# Side-chain replacements in a minibinder against a serine hydrolase domain

How can a small helical protein hold on to a site made largely of loops, where charged side chains, aromatic rings and backbone polar groups lie close together? Covering nonpolar surface is favourable, but each polar group stripped of water needs a new partner. The target posing this problem is a serine hydrolase domain-containing protein from Euthyneura.

Target sequence: MAESKKLLKILCIHGYRQNAKSFSEKTGSFRKIMKKYADLVYITAPHRVPPGNLGSAAWTSKPSSENGEASENTGDVESSGKSLDERGWWFTREDDYFKSTDFSNISKGFDTSVEMIIKILEDKNSQGFDGIIGFSQGACLVSILCMMQQMENKNWFKFAILFSGFKSPSSNHDKYYNQKITLPSLHVYGDSDQIIVHERSEELMSVFDNPKTLRHPGGHFVPASAPHKKVYTDFLEEMIQYGTST

Starting 67-residue minibinder: MTLAEFLASLTKRDRRELKRIFERAGEEDVDEFLERKMKEKAQREANGIKVSTEEFLWEVEAELLQQ

This is the structural model for those sequences.
Amino acid sequence: MAESKKLLKILCIHGYRQNAKSFSEKTGSFRKIMKKYADLVYITAPHRVPPGNLGSAAWTSKPSSENGEASENTGDVESSGKSLDERGWWFTREDDYFKSTDFSNISKGFDTSVEMIIKILEDKNSQGFDGIIGFSQGACLVSILCMMQQMENKNWFKFAILFSGFKSPSSNHDKYYNQKITLPSLHVYGDSDQIIVHERSEELMSVFDNPKTLRHPGGHFVPASAPHKKVYTDFLEEMIQYGTST
Amino acid sequence: MTLAEFLASLTKRDRRELKRIFERAGEEDVDEFLERKMKEKAQREANGIKVSTEEFLWEVEAELLQQ
């Protein structure tokens, strides 16, 4: 007798150069694990990332679609051969570039992204959200949203899951990390992560009060195999018990 | 295992995805990059850490695109 009518609603915040579609596709195995517990809502960041294609010859040669054979219809968008709608939540450089190790005072586009997400979280026509998930750049953004919620006494979401998270390299964001974040959290990070080395994820985790942890031997991805399943489902079962009291 | 052998071991879908990743990144030194990543994977496997094709492709994409 399942509680299938009582799914958590969780907002999912993709990483740099991803979008809602690509992140949902890359997290398919994770979604299978979560299916019994949650309805995952994926959104796309507002800022387009310019493609880095200078000097890329053989691999970017276009096939000539030969002409068309008039596929008058369906889905045959040649420009989709660019297939990429790469998005970012904010940039660490003025030329629209992000690197998690760019320690500076630049956070271009951050406020616009936060405003967009807050509108989604506060949409009076929705039933609200129970949780939020972020991956990499998205996890960094989620960590800041967690503290914004706490500082402003908002009730946007009741827990967070942070994949390969890190503290923002922008000095503009230092104020969000100078006190404990009390929201329930699960931090997932890999020993072999070469993009966000595990020490950075551990540094972020230490800002949270009483965090839950899934440390795995792998790298920079969302782990979703049999050993990981119980950690996710136990966390969500715990959040269901806490989240139903209001 | 050589690069050619590795590429031959991938499914057509995975080879196509890998090609798209390099096109998105604009990387011209594909062979050198892949050989380094394959060496890293082999070292982890020699230490008992299994690395699936899915994880490998995530890592290639993440490094090239700074995700």

All structures and binding outcomes here are computed, not measured. Each mutant is made from the parent, the best design up to that point. Residues belong to the binder unless identified as the target's.

1. Does the E23H/R24E mutant gain or lose affinity relative to the parent? Result: It loses predicted affinity. In helix 2, Arg24 forms a salt bridge with target Glu86 and a hydrogen bond to the backbone of target Arg17. Glu24 gives up both and brings a like charge near that glutamate. This probably outweighs its new hydrogen bond to target Ser83 and the contact of His23 with target Thr60.

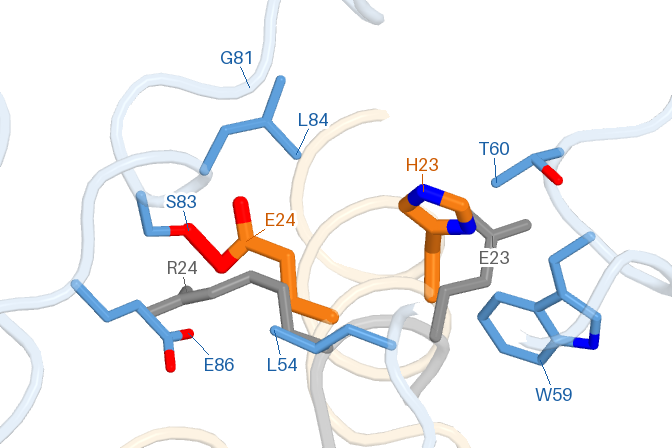
R24E and E23H near target Thr60, Ser83 and Glu86, with old side chains gray, new ones orange and target residues blue. Each close-up shows one of several predicted models, with close polar atoms joined by dashes; the text follows the consensus of the predictions, so the two can differ.

2. What happens to binding when the binder carries E23W and Q66F? Result: Binding is predicted to stay about level, so neither is kept. Trp23 reaches target Leu54 and Gly55, and Phe66 settles against target Tyr16, Gln18 and His220, where the old residues contribute little. The pose shifts, however, and Arg24 and Gln67 each lose a hydrogen bond, perhaps cancelling the gains.

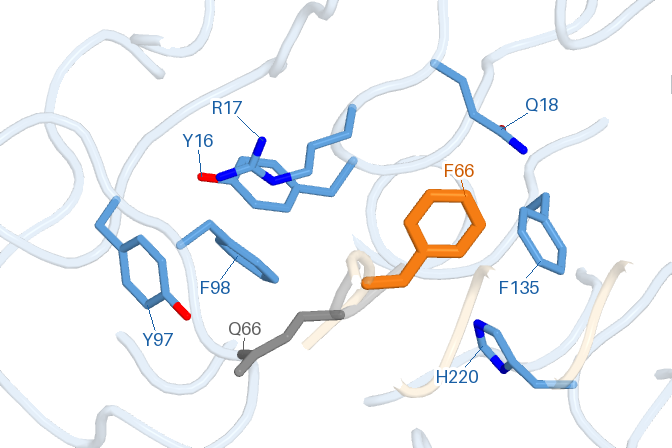
Q66F beside target Tyr16, Gln18 and His220.

3. Could E59S with E63Y cost the binder some of its grip? Result: Yes, the modelled grip loosens. In helix 4, Ser59 lacks the hydrogen bond that Glu59 makes to the backbone of target Gly219, while Tyr63 simply retains the contact with target Ile195. Shortening residue 59 may be the cost, despite new hydrogen bonds elsewhere to target Ser192 and Gln194.

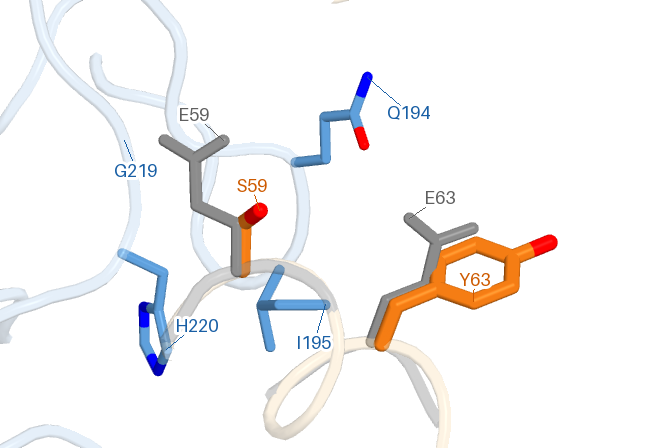
E59S and E63Y near target Ile195, Gly219 and His220.

4. How would R20Y with E55L change the interaction? Result: It would greatly weaken the predicted interaction, leaving no reliable pose. Arg20 has no steady partner in the parent, but Glu55 lies against target Phe221 and hydrogen-bonds to the backbone of target Gly219. A leucine side chain cannot make that bond, a plausible reason for the loss.

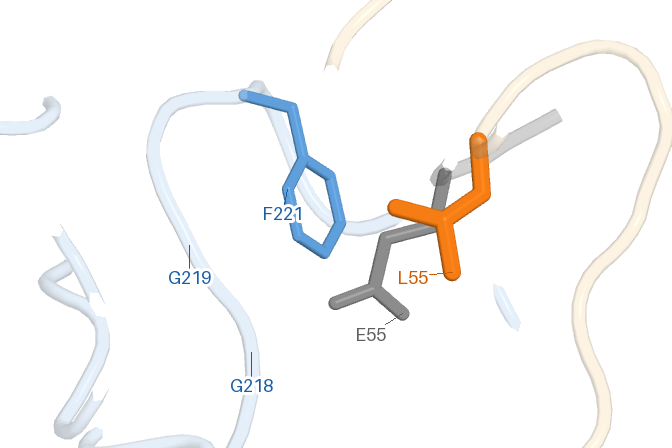
E55L beside target Gly218, Gly219 and Phe221.

5. Would A62F with Q66F help or hurt? Result: Hurt, and badly, in the prediction. The mutant cannot be placed with confidence. In the parent, little Ala62 sits against target His220, where a phenyl ring may not fit. Since Q66F is tolerated in mutant 2, suspicion falls mainly on A62F.

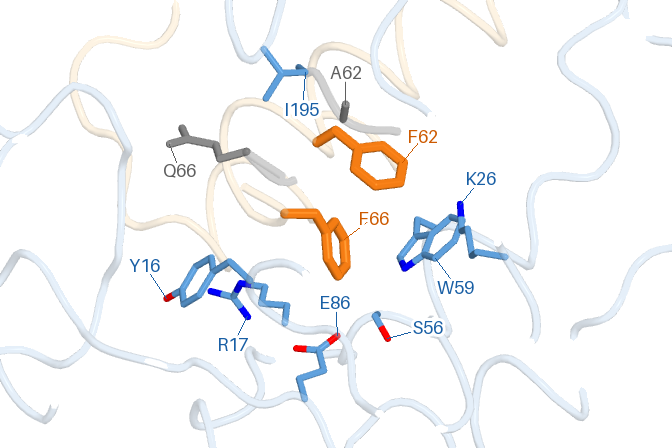
A62F and Q66F with target Tyr16, Arg17, Trp59 and Ile195.

6. Would the E23W/R44Y mutant bind better or worse than the parent? Result: About the same, by prediction, and the parent stays. Trp23 again finds target Leu54 and Gly55, while Tyr44 in helix 3 adds a hydrogen bond to the existing contact with target Ser192. Arg24, Glu55 and Glu59 lose their bonds to the target backbone, which may even the trade.

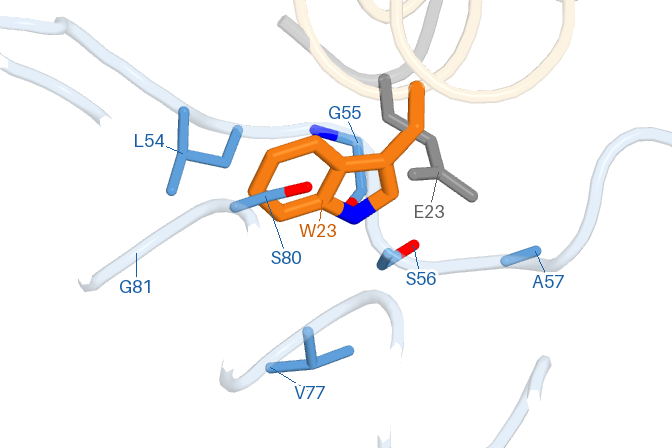
E23W among target Leu54, Gly55, Val77 and Ser80.

7. Does the A25Y/G26M mutant gain or lose affinity? Result: It loses a great deal of computed affinity and has no dependable pose. At the end of helix 2, Ala25 makes no lasting contact, and Gly26 in the following loop only grazes target Asn53 and Leu54. These contacts do not explain the loss, though bulky replacements might disturb the turn.

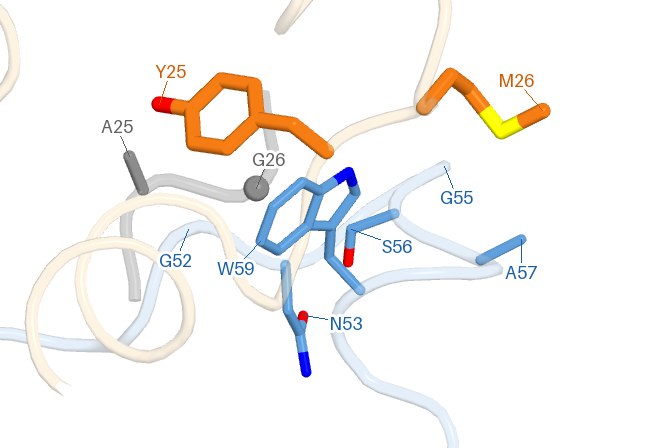
A25Y and G26M overlaid on the parent's pose, near target Asn53, Gly55 and Trp59.

8. What happens to binding with I49E and Q66F? Result: Binding is expected to deteriorate. Loop residue 49 still touches target Pro217, but a carboxylate presumably suits that nonpolar ring less well than isoleucine does. Phe66 meets target Arg17 and Gln18 in a shifted pose, while Arg44, Leu65 and Gln67 give up contacts.

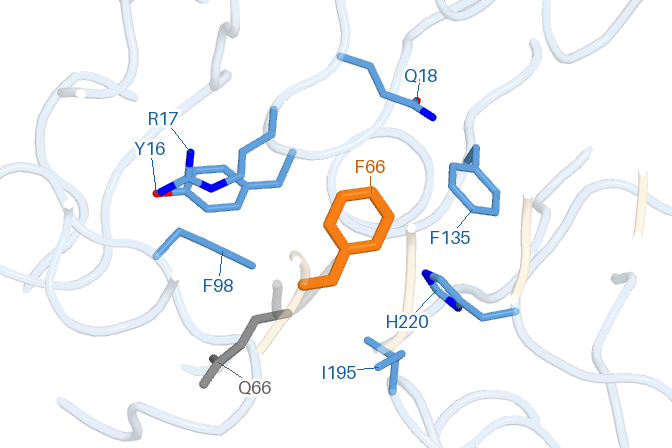
Q66F beside target Tyr16, Arg17 and Gln18.

9. Could A25L with E27W cost the binder some grip? Result: Yes, the predicted grip loosens sharply, and no trustworthy pose emerges. Neither Ala25 nor Glu27 steadily touches the target, so lost contacts offer no explanation. Added bulk where helices 2 and 3 join is one possible cause.

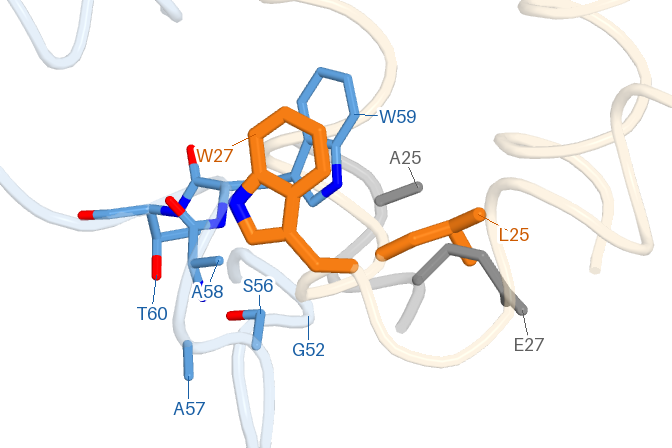
A25L and E27W overlaid on the parent's pose, near target Ser56, Ala57 and Trp59.

10. How would E28Y with E55M change the interaction? Result: It would severely weaken the modelled interaction, leaving the binder's position uncertain. Glu28 has no steady target partner, whereas Glu55 hydrogen-bonds to the backbone of target Gly219. Together with mutant 4, this suggests that position 55 needs a polar tip, although neither mutant changes it alone.

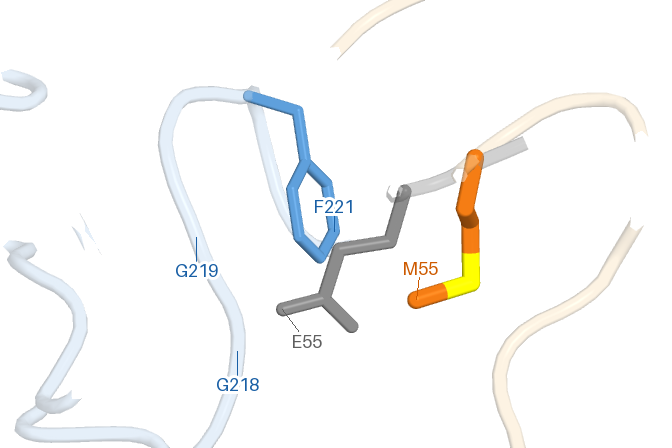
E55M beside target Gly218, Gly219 and Phe221.

11. Would K19I with L65Y help or hurt? Result: The pair is predicted to hurt. Ile19 rests on target Trp59 as Lys19 does, but Tyr65 meets target Leu54 where Leu65 meets target Arg17. Arg24 also loses its hydrogen bond to that arginine's backbone, and Arg44 leaves target Ser192. These scattered losses may add up.

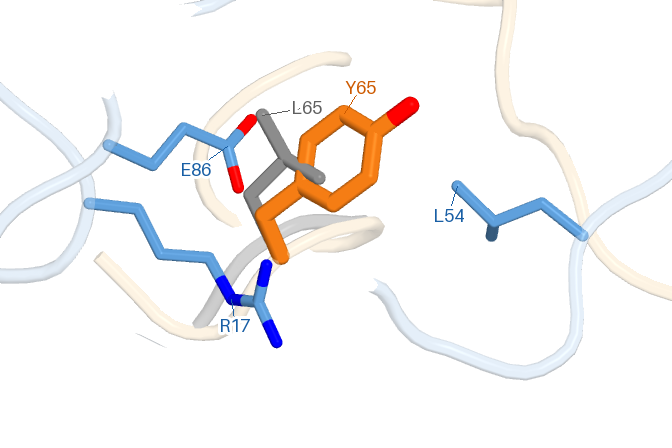
L65Y with target Arg17, Leu54 and Glu86.

12. Would the F22Y/E55D mutant bind better or worse than the parent? Result: Better, by prediction, and it becomes the parent. Tyr22 drops the contact of Phe22 with target Trp59. Asp55 keeps its charge and stays against target Phe221, but loses the bond to target Gly219. As the pose shifts, Glu59 reaches target Phe221 and Glu63 reaches target Gln194, while Arg44 and Gln67 shed contacts. This mixed exchange does not clearly explain the gain.

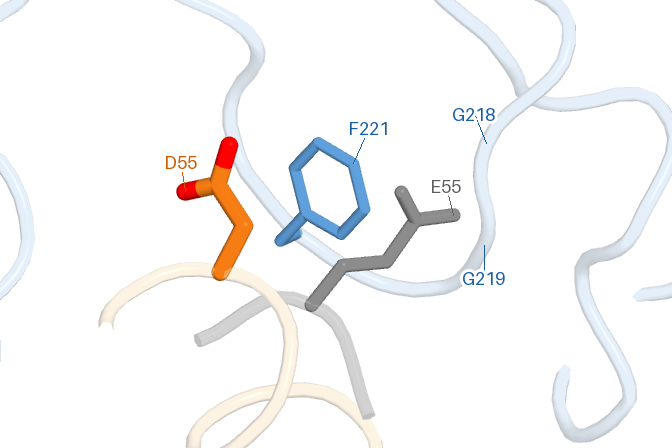
E55D beside target Gly218, Gly219 and Phe221.

13. Does the R24F/A62D mutant gain or lose affinity? Result: It loses much of its predicted affinity and finds no convincing pose. Phe24 cannot replace the salt bridge from Arg24 to target Glu86, and Asp62 puts a charge where alanine lies against target His220. Either could contribute, since burying an unpaired carboxylate is also costly.

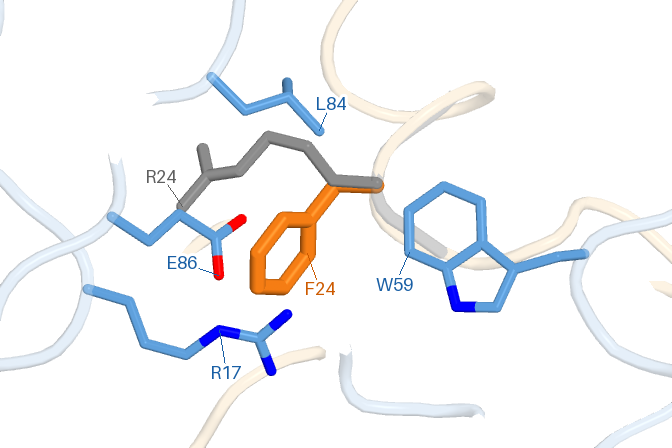
R24F overlaid on the parent's pose, near target Arg17, Leu84 and Glu86.

14. What happens to binding with R24Y and W58D? Result: Computed binding deteriorates drastically, with no reliable placement. Trp58 occupies a largely nonpolar patch that includes target Phe23, Phe135, Phe221 and Val222. A small, charged aspartate probably cannot cover it, and Tyr24 also removes the charge that pairs with target Glu86.

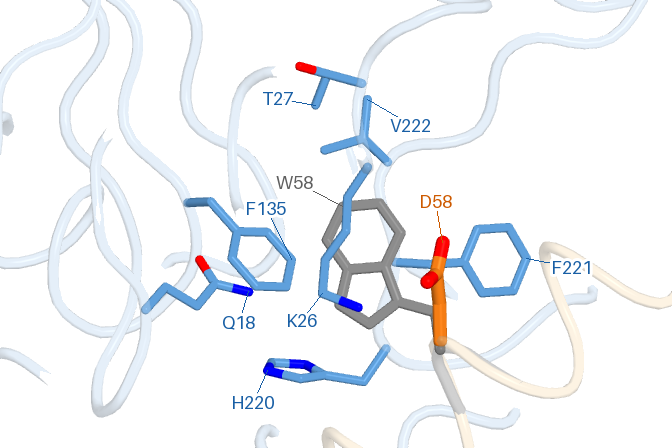
W58D overlaid on the parent's pose, among target Phe135, Phe221 and Val222.

15. Could A25V with W58F cost the binder some grip? Result: No, the predicted grip tightens, and both replacements carry forward. Phe58 preserves the packing against target Lys26, Phe135, Phe221 and Val222, while Val25 only brushes target Leu54. The smaller ring may let helix 4 reseat: in the shifted pose, Glu54 hydrogen-bonds to target Ser29 and Gln67 to the backbone of target Tyr16, although Arg24, Glu63 and Leu65 lose contacts.

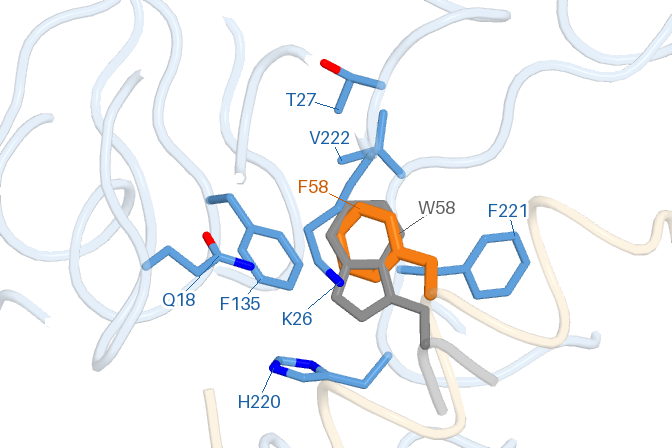
W58F among target Lys26, Phe135, Phe221 and Val222.

16. How would D55E with E63L change the interaction? Result: It would strengthen the modelled interaction, making this mutant the parent. The longer Glu55 stays on target Phe221 and now hydrogen-bonds to the backbone of target Ala224 and Ser225. Leu63 gives target Ile195 a nonpolar neighbour in place of a charged one. Both look favourable, but their shares cannot be separated.

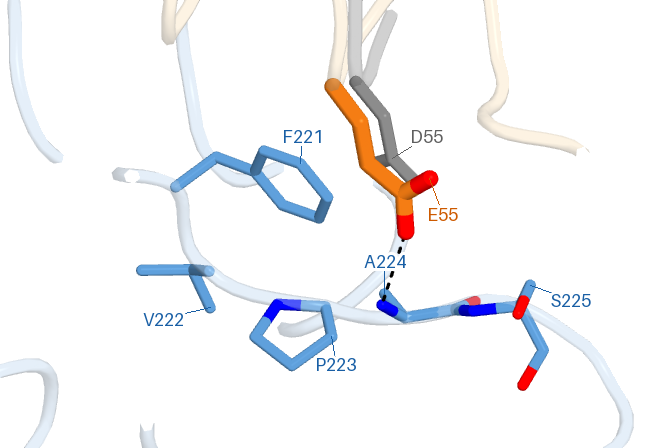
D55E beside target Phe221, Ala224 and Ser225.

17. Would A62G with L63K help or hurt? Result: The pair is expected to hurt greatly, and the pose becomes unreliable. Ala62 only lightly touches target Ile195 and His220 in this parent, but glycine may destabilize helix 4. Lys63 also brings a positive charge to the spot where leucine meets nonpolar target Ile195.

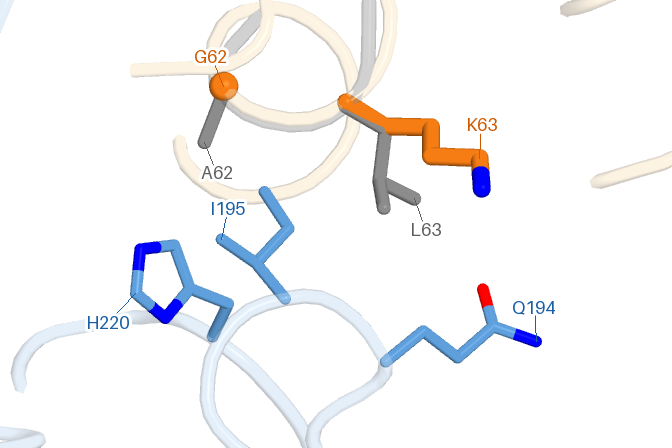
A62G and L63K overlaid on the parent's pose, near target Gln194, Ile195 and His220.

18. Would the R24A/R36K mutant bind better or worse than the parent? Result: Neither; predicted binding is about the same, and the parent stays. Ala24 forfeits the salt bridge with target Glu86 and a hydrogen bond to the backbone of target Pro51. Residue 36 hardly engages the target in either form, and Arg20 gains a contact with target Ser22. The salt bridge thus seems dispensable in this parent.

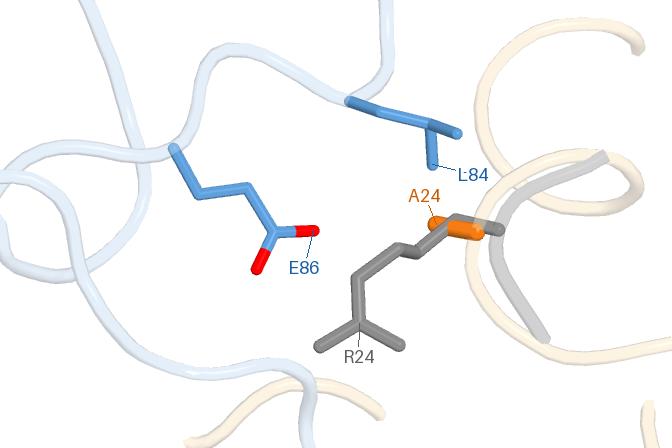
R24A near target Leu84 and Glu86, with the parent overlaid on the mutant's pose.

The best design overall is mutant 16, predicted to bind far better than the start. It carries F22Y, A25V, W58F and E63L, with position 55 back at glutamate.

Final sequence: MTLAEFLASLTKRDRRELKRIYERVGEEDVDEFLERKMKEKAQREANGIKVSTEEFLFEVEALLLQQ

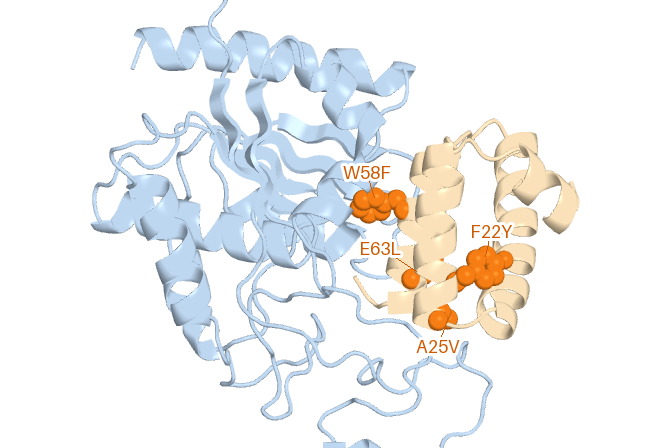
The whole final complex, with the target pale blue, the binder pale orange and side chains that differ from the start as orange spheres.

For this target, the predictions favor an interface carried mainly by helix 4, though paired replacements make each preference an inference. Position 58 suits an aromatic ring, phenylalanine in the best design, against target Phe135, Phe221 and Val222. Position 55 suits an acid, with glutamate long enough to reach the backbone of target Ala224 and Ser225. Alanine is favored at 62, and leucine at 63 beside target Ile195. Around them, Glu54 and Glu59 hydrogen-bond to the target backbone, and Glu61 pairs with target Lys26. On helix 2, position 24 accepts arginine or alanine, and 25 accepts alanine or valine.

The predictions disfavor mutants with a nonpolar residue at 55, aspartate at 58, serine at 59, a bulky, acidic or glycine residue at 62, or lysine or tyrosine at 63. Outside helix 4, they argue against glutamate at 49, glutamate or an aromatic ring at 24, and large side chains at the junction of helices 2 and 3.